A histidine sits partway along the first helix of a Sel1 repeat family protein from Aeromonas, with a cysteine one turn before it and an aspartate one turn after. This helix and the loop that follows it form most of the site for an 86-residue minibinder.

Target sequence: MTAAICLAHAYDTGLGLDGPPDRQKACFWFQKGAELGNADCQLNVGMMCEKGETVPQDYRQAAVWYRKAAEQGGKEAQRHLGYLYKNGFGVEQDYRQAYAWFSLAATKGDHAAIVSRDKMVKKLAPAALVEAQKLAFGYFELYRRC

Starting binder: SSIKLTKKEAAALDAMFKGLEFNDPEAEKIAMRFLDGLLKKAPNDPGAKRDLADFRRALKAAKGDLKKVERAWSKFRTKVYRRIKA

Here is the predicted structure of the unmutated complex.
Amino acid sequence: MTAAICLAHAYDTGLGLDGPPDRQKACFWFQKGAELGNADCQLNVGMMCEKGETVPQDYRQAAVWYRKAAEQGGKEAQRHLGYLYKNGFGVEQDYRQAYAWFSLAATKGDHAAIVSRDKMVKKLAPAALVEAQKLAFGYFELYRRC
Amino acid sequence: SSIKLTKKEAAALDAMFKGLEFNDPEAEKIAMRFLDGLLKKAPNDPGAKRDLADFRRALKAAKGDLKKVERAWSKFRTKVYRRIKA
Repeated sequence: MTAAICLAHAYDTGLGLDGPPDRQKACFWFQKGAELGNADCQLNVGMMCEKGETVPQDYRQAAVWYRKAAEQGGKEAQRHLGYLYKNGFGVEQDYRQAYAWFSLAATKGDHAAIVSRDKMVKKLAPAALVEAQKLAFGYFELYRRC
Repeated sequence: SSIKLTKKEAAALDAMFKGLEFNDPEAEKIAMRFLDGLLKKAPNDPGAKRDLADFRRALKAAKGDLKKVERAWSKFRTKVYRRIKA
């Protein structure tokens, strides 16, 4: 797992290996690390799925990988998952879920997530906002160790 | 006098060193070569070279102890990323 992470990033950047960046080799090692449970690799595979880089574009698959990384406390994955829920990309649109995932990322200092969480407040009726806040609190308790 | 990191390079540094177990000699080798690559891109910056040398020394002294590795990374990251945030 550790070597896969280092190889993935080395190929992704072209640093630490002789040669230019190699997106296909980076993708291979990101996928290996993601399958082994590494949150950074899961985030990167999710982003490749979302963008359709080196793999076919697939929002549903991106959401699956982002959720795995987000449940491990990956603040960037939590923000990306929030965006998928906000827009209904690969998941059914759900502003309460978006609010909850943005809130988790926000507690970890993700400024873009703070902004996006605040936008969800404007889109939620008062009763739905209470539900979203309860959902966020539940996620805080469930993933607090991450 | 500053090291300019791309978003990918900054993410790679965080991934390679945050929570990394340095009990894998191949992973450590790749990570150290990555740092060497960053220094090749840096302008002539004696402070950056010194900070990297200190980091390498701390990593060697840690001998794979996760807490010692994390402390060494935190110190190094603060010095390098402070220049980026300015």

The binder meets the site mainly through its first two helices, and each trial makes one mutation in the current lead, the best design so far. Nothing here is measured: the structures are computed, and every change in binding reflects how a prediction model judges that variant's interface.

## Trial 1: D36E

Problem: D36, on the binder's second helix, has no steady contact with the target. Does lengthening it to glutamate matter?

Solution: It does, and predicted affinity is higher. E36 makes no steady contact either, while binder L20 loses its contact with target T2, so the contacts don't explain the gain. Glutamate generally suits a helix better than aspartate, which may steady the fold. D36E is carried forward.

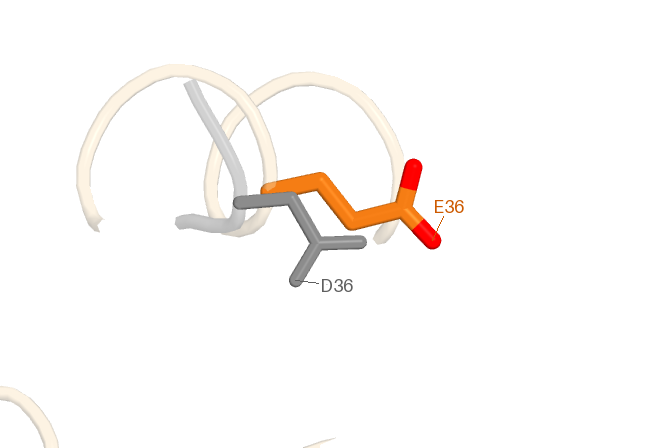
Close-up of D36E, with no target residue near enough to draw; in the close-ups, the old side chain is gray, the new one orange and target residues blue. Throughout, dashed lines are the polar contacts of just the one model drawn; the discussion ignores those that don't recur across predictions.

## Trial 2: G19L

Problem: G19, at the end of the binder's first helix, makes a backbone hydrogen bond to target T2. What happens when it gains a leucine side chain?

Solution: The mutation is computed to be favorable. L19 packs against target T2, I5 and C6. Elsewhere, binder D24 picks up target T2 and binder I30 reaches target A3, while binder M16 lets go of target H9. Leucine probably covers a largely nonpolar patch that glycine leaves bare. The current lead becomes D36E+G19L.

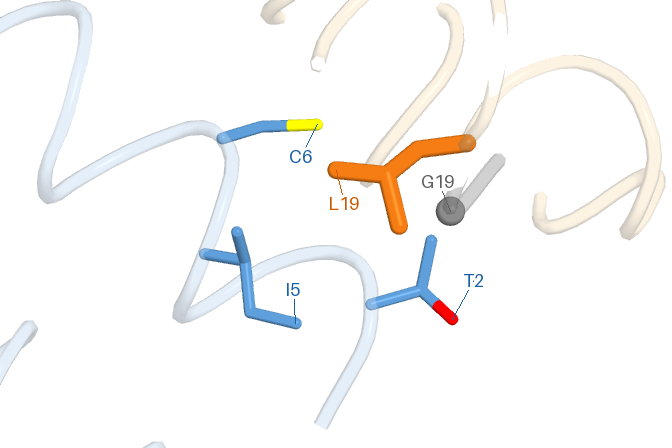
G19L with target T2, I5 and C6.

## Trial 3: A15K

Problem: A15, on the binder's first helix, rests against target H9, with the acidic target D40 nearby. How does a lysine fare here?

Solution: Predicted affinity is far lower, and the model cannot place the binder with confidence. A charge pair with D40 looks possible on paper, but the long side chain probably lacks room where the helix lies against the histidine. A15 stays.

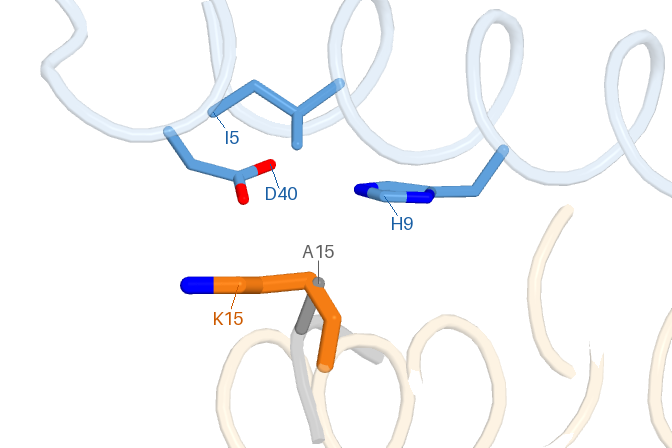
A15K with target I5, H9 and D40.

## Trial 4: A27P

Problem: A27, early in the binder's second helix, touches target T2. What does proline do in its place?

Solution: A27P is computed to be strongly unfavorable, and no reliable bound arrangement emerges. Proline has no backbone NH and adds a rigid ring, so it may distort the helix or crowd the target at a point of close approach.

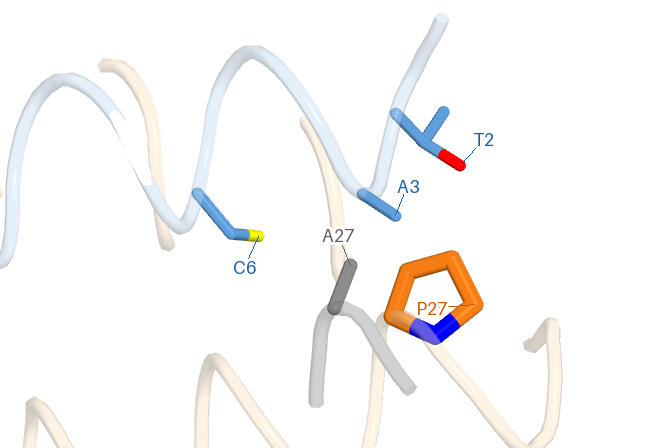
A27P with target T2, A3 and C6.

## Trial 5: D24Q

Problem: D24 lies in the loop leading into the binder's second helix and packs against target T2. What is the effect of a longer, neutral glutamine?

Solution: Predicted affinity is much lower, and the binder's position becomes uncertain. An aspartate just before a helix often caps it by accepting hydrogen bonds from the backbone. Glutamine does this poorly, so the mutation may loosen the local structure.

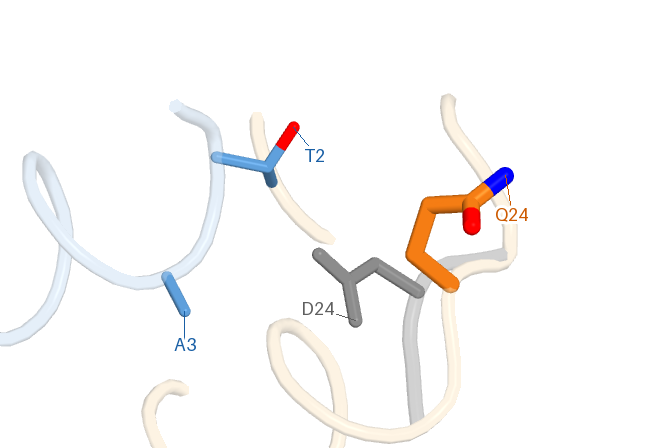
D24Q laid onto the earlier design's pose, with target T2 and A3.

## Trial 6: K8A

Problem: K8, on the binder's first helix, packs against target D12 and forms a salt bridge with it, but also lies near the like charge of target R23. How does trimming it to alanine balance out?

Solution: On balance, predicted affinity is lower. A8 only grazes target D12 and T13, and the salt bridge is gone. The pairing with D12 seems to be worth more than any relief from repulsion by R23, and the current lead keeps K8.

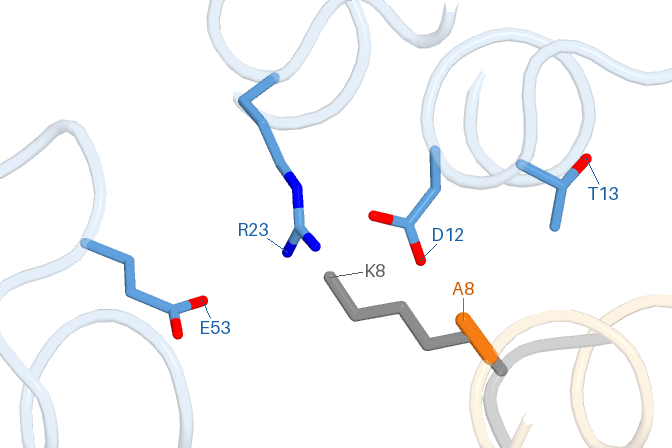
K8A with target D12, T13, R23 and E53.

## Trial 7: D24E

Problem: Glutamate has the same charge as binder D24, the loop residue touching target T2, and one more carbon. Are the two interchangeable?

Solution: No, the swap is computed to be highly unfavorable. E24 still packs against T2, so the contacts don't account for the drop. Charge alone is evidently not enough, and aspartate's short reach may be what suits the entrance to the helix.

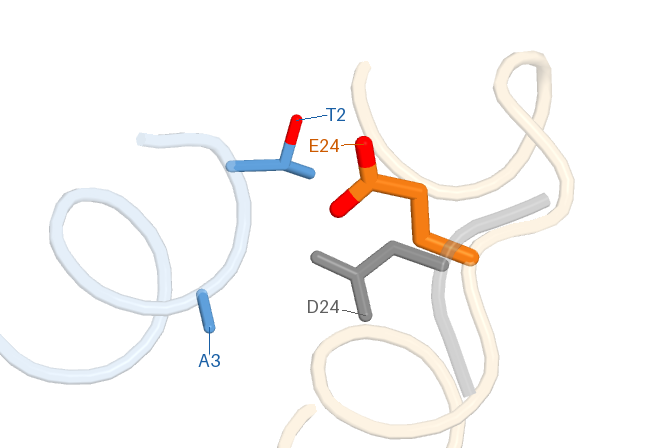
D24E with target T2 and A3.

## Trial 8: I30V

Problem: I30, on the binder's second helix, packs against target A3, C6 and L7. What changes with valine, which is one carbon smaller?

Solution: The smaller residue has lower predicted affinity. V30 keeps C6 and L7 but no longer reaches A3. Isoleucine likely fills this hydrophobic surface more completely, and it stays in the current lead.

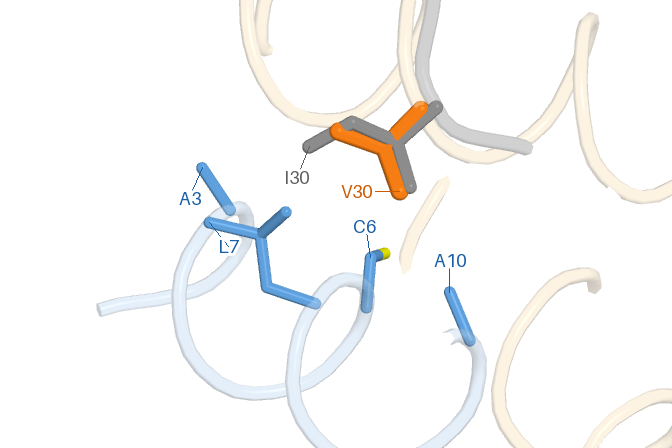
I30V with target A3, C6, L7 and A10.

## Trial 9: D24V

Problem: Valine offers a compact, nonpolar alternative to binder D24. How does it do beside target T2?

Solution: Predicted affinity is far lower, with no dependable placement of the binder. Glutamine, glutamate and valine differ in charge and shape, yet all lose heavily. That fits a structural job for aspartate, such as helix capping, though it remains an inference.

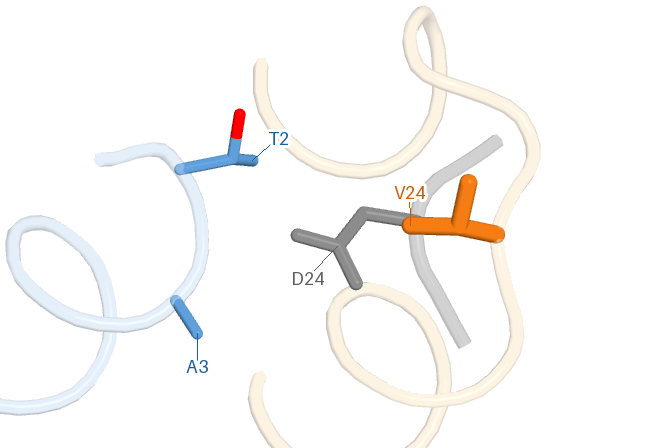
D24V laid onto the earlier design's pose, with target T2 and A3.

## Trial 10: F34N

Problem: F34, on the binder's second helix, lies against target T13 and L15, where the target's helix gives way to a loop. What follows from putting asparagine here?

Solution: The change is computed to be very unfavorable, and the model loses confidence in the complex. A small polar amide probably cannot replace the broad ring that covers L15 and the nonpolar part of T13.

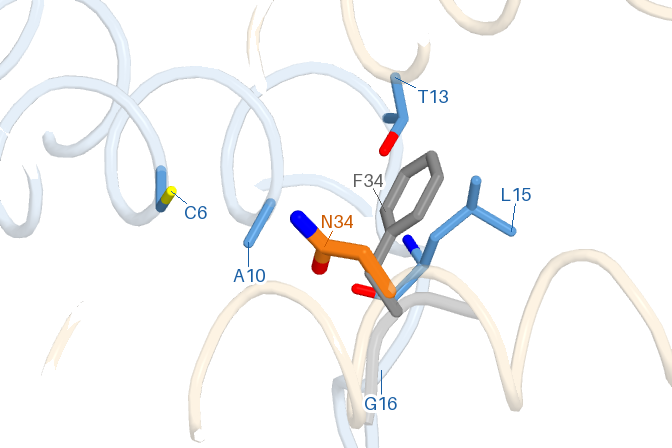
F34N with target C6, A10, T13, L15 and G16.

## Trial 11: K8N

Problem: Asparagine is uncharged but can form hydrogen bonds. Can it stand in for binder K8, the salt-bridge partner of target D12?

Solution: It cannot: predicted affinity is much lower, and the binding mode is left unresolved. Like alanine, asparagine gives up the salt bridge. It is also a poorer helix former, which may be why the loss is larger.

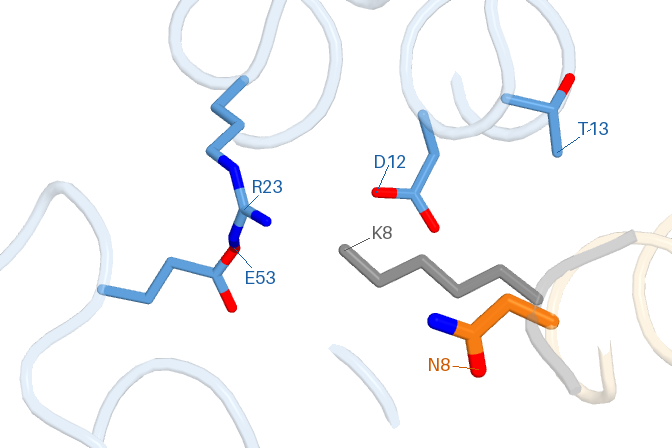
K8N laid onto the earlier design's pose, with target D12, T13, R23 and E53.

## Trial 12: R33A

Problem: R33, on the binder's second helix, packs against target G16 and hydrogen bonds to its backbone. What does cutting it back to alanine do?

Solution: Predicted affinity is essentially unchanged. A33 still touches G16 without the hydrogen bond, which suggests that the bond adds little, perhaps because water can serve as well at the edge of the site. With no gain, the current lead keeps R33.

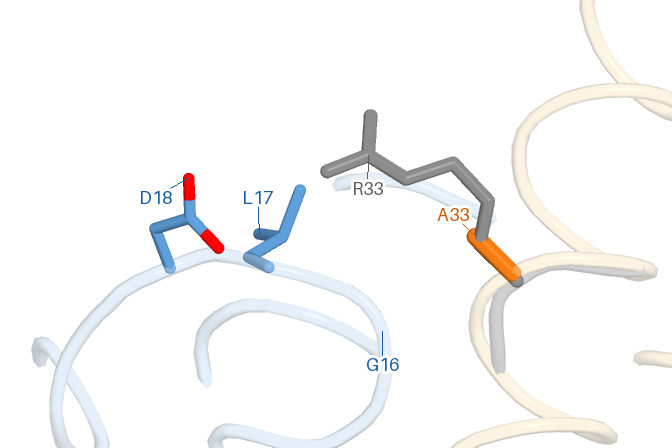
R33A with target G16, L17 and D18.

## Trial 13: K8E

Problem: Binder K8 pairs with the negative target D12 and sits close to the positive target R23. What if glutamate reverses its charge?

Solution: The reversal is computed to be strongly unfavorable, and no trustworthy pose is found. Glutamate could in principle pair with R23, but it probably faces repulsion from D12, with target E53 also in the neighborhood. Lysine stays ahead of all three replacements.

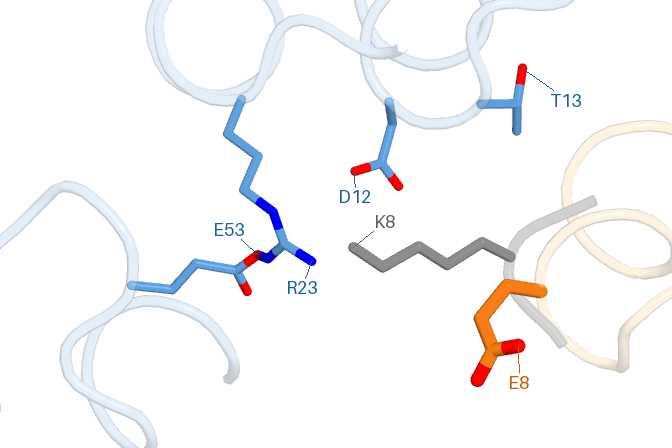
K8E laid onto the earlier design's pose, with target D12, T13, R23 and E53.

## Trial 14: A12E

Problem: A12, on the binder's first helix, packs against target H9. How does a glutamate do next to the histidine?

Solution: Predicted affinity is far lower, and the model cannot settle on how the two proteins meet. The larger side chain may crowd H9 while bringing a negative charge near target D12. As with A15K, size and charge change together, so their effects can't be separated.

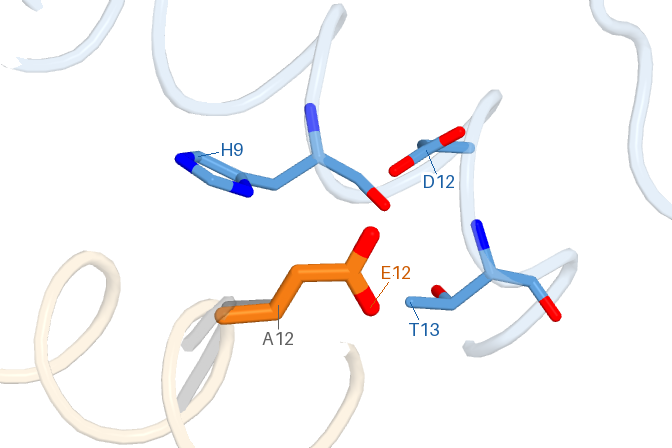
A12E laid onto the earlier design's pose, with target H9, D12 and T13.

## Trial 15: I30G

Problem: Glycine removes the side chain with which binder I30 meets target A3, C6 and L7. How does the design respond?

Solution: I30G is computed to be highly unfavorable, leaving the binder without a well-defined position. The loss is larger than with valine, as might be expected if glycine both uncovers the hydrophobic patch and weakens the helix.

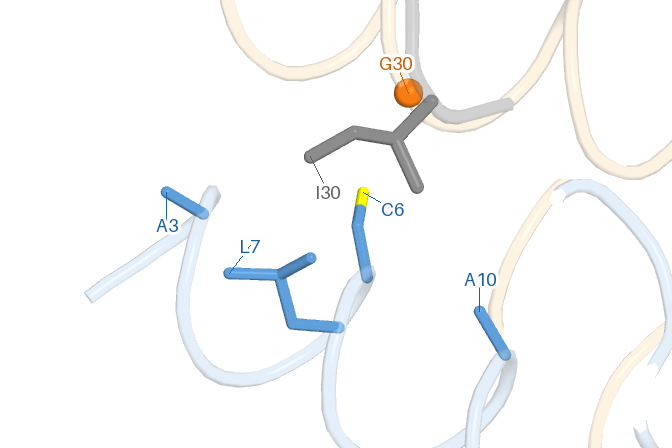
I30G with target A3, C6, L7 and A10.

## Trial 16: I30Y

Problem: Tyrosine puts a large aromatic ring in place of binder I30. How does that suit the patch formed by target A3, C6 and L7?

Solution: Poorly, since predicted affinity is much lower and the docking is uncertain. The ring may be too bulky, or its hydroxyl ill suited to the surface. Together with valine and glycine, this suggests a space fitted closely to isoleucine.

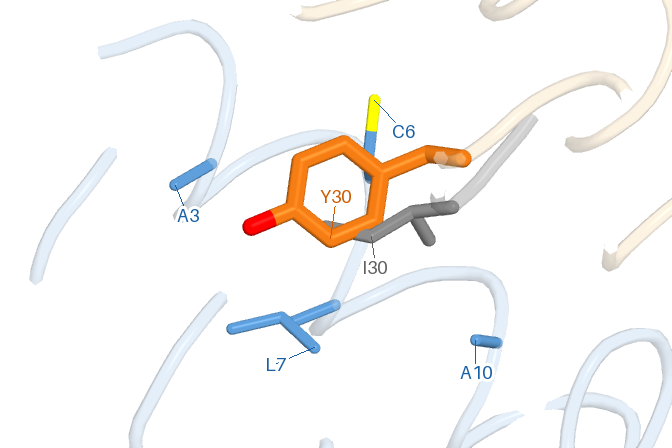
I30Y with target A3, C6, L7 and A10.

## Trial 17: E21P

Problem: E21 sits in the loop between the binder's first two helices and has no steady contact with the target. What does proline do here?

Solution: Predicted affinity is higher. P21 has no steady target contact either, and binder L19 loses target C6 while binder D24 loses target T2, so the contacts don't explain the result. Proline may stiffen the loop in a shape that suits the site. E21P joins the current lead.

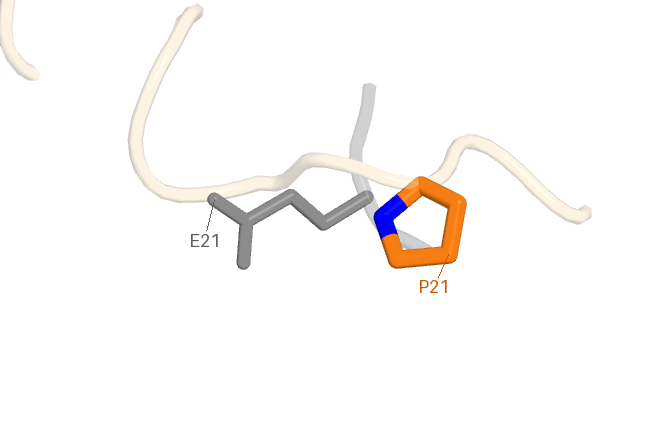
E21P, with no target residue close enough to be drawn.

## What this target wants

The best design is D36E+G19L+E21P, with a confidently modelled interface and a predicted affinity far higher than that of the starting binder.

Final binder: SSIKLTKKEAAALDAMFKLLPFNDPEAEKIAMRFLEGLLKKAPNDPGAKRDLADFRRALKAAKGDLKKVERAWSKFRTKVYRRIKA

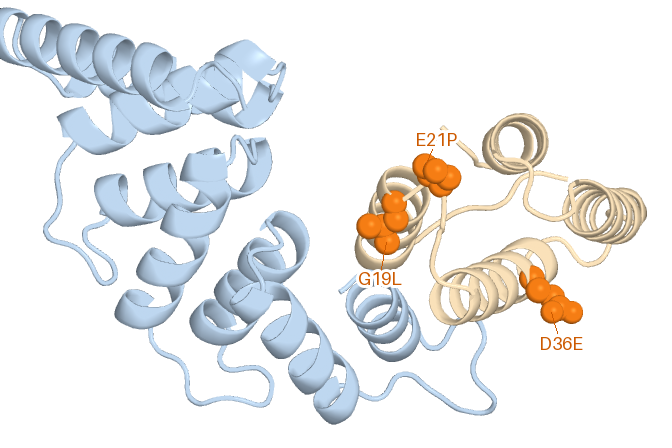
The final complex, with the target pale blue, the binder pale orange and the side chains that differ from the start as orange spheres.

The predictions favor nonpolar side chains of the right size along the target's first helix. Binder L19 covers target T2 and I5, binder I30 fits against target C6 and L7, and binder F34 lies on target T13 and L15. Opposite target H9, they favor the small alanines at binder positions 12 and 15, and near target T2 and A3, alanine over proline at binder position 27. Binder E9, M16, F22 and L38 also touch the target, but their importance is untested.

Among charged residues, the predictions favor lysine at binder position 8, paired with target D12, while the hydrogen bond from binder R33 appears dispensable. Away from direct contact, they favor P21 and D24 in the binder's loop and E36 in its second helix, probably for the binder's own shape.

They weigh against long, charged side chains facing the target's histidine, smaller or bulkier residues at binder position 30, a small polar residue at 34, and giving up either the lysine at 8 or the aspartate at 24.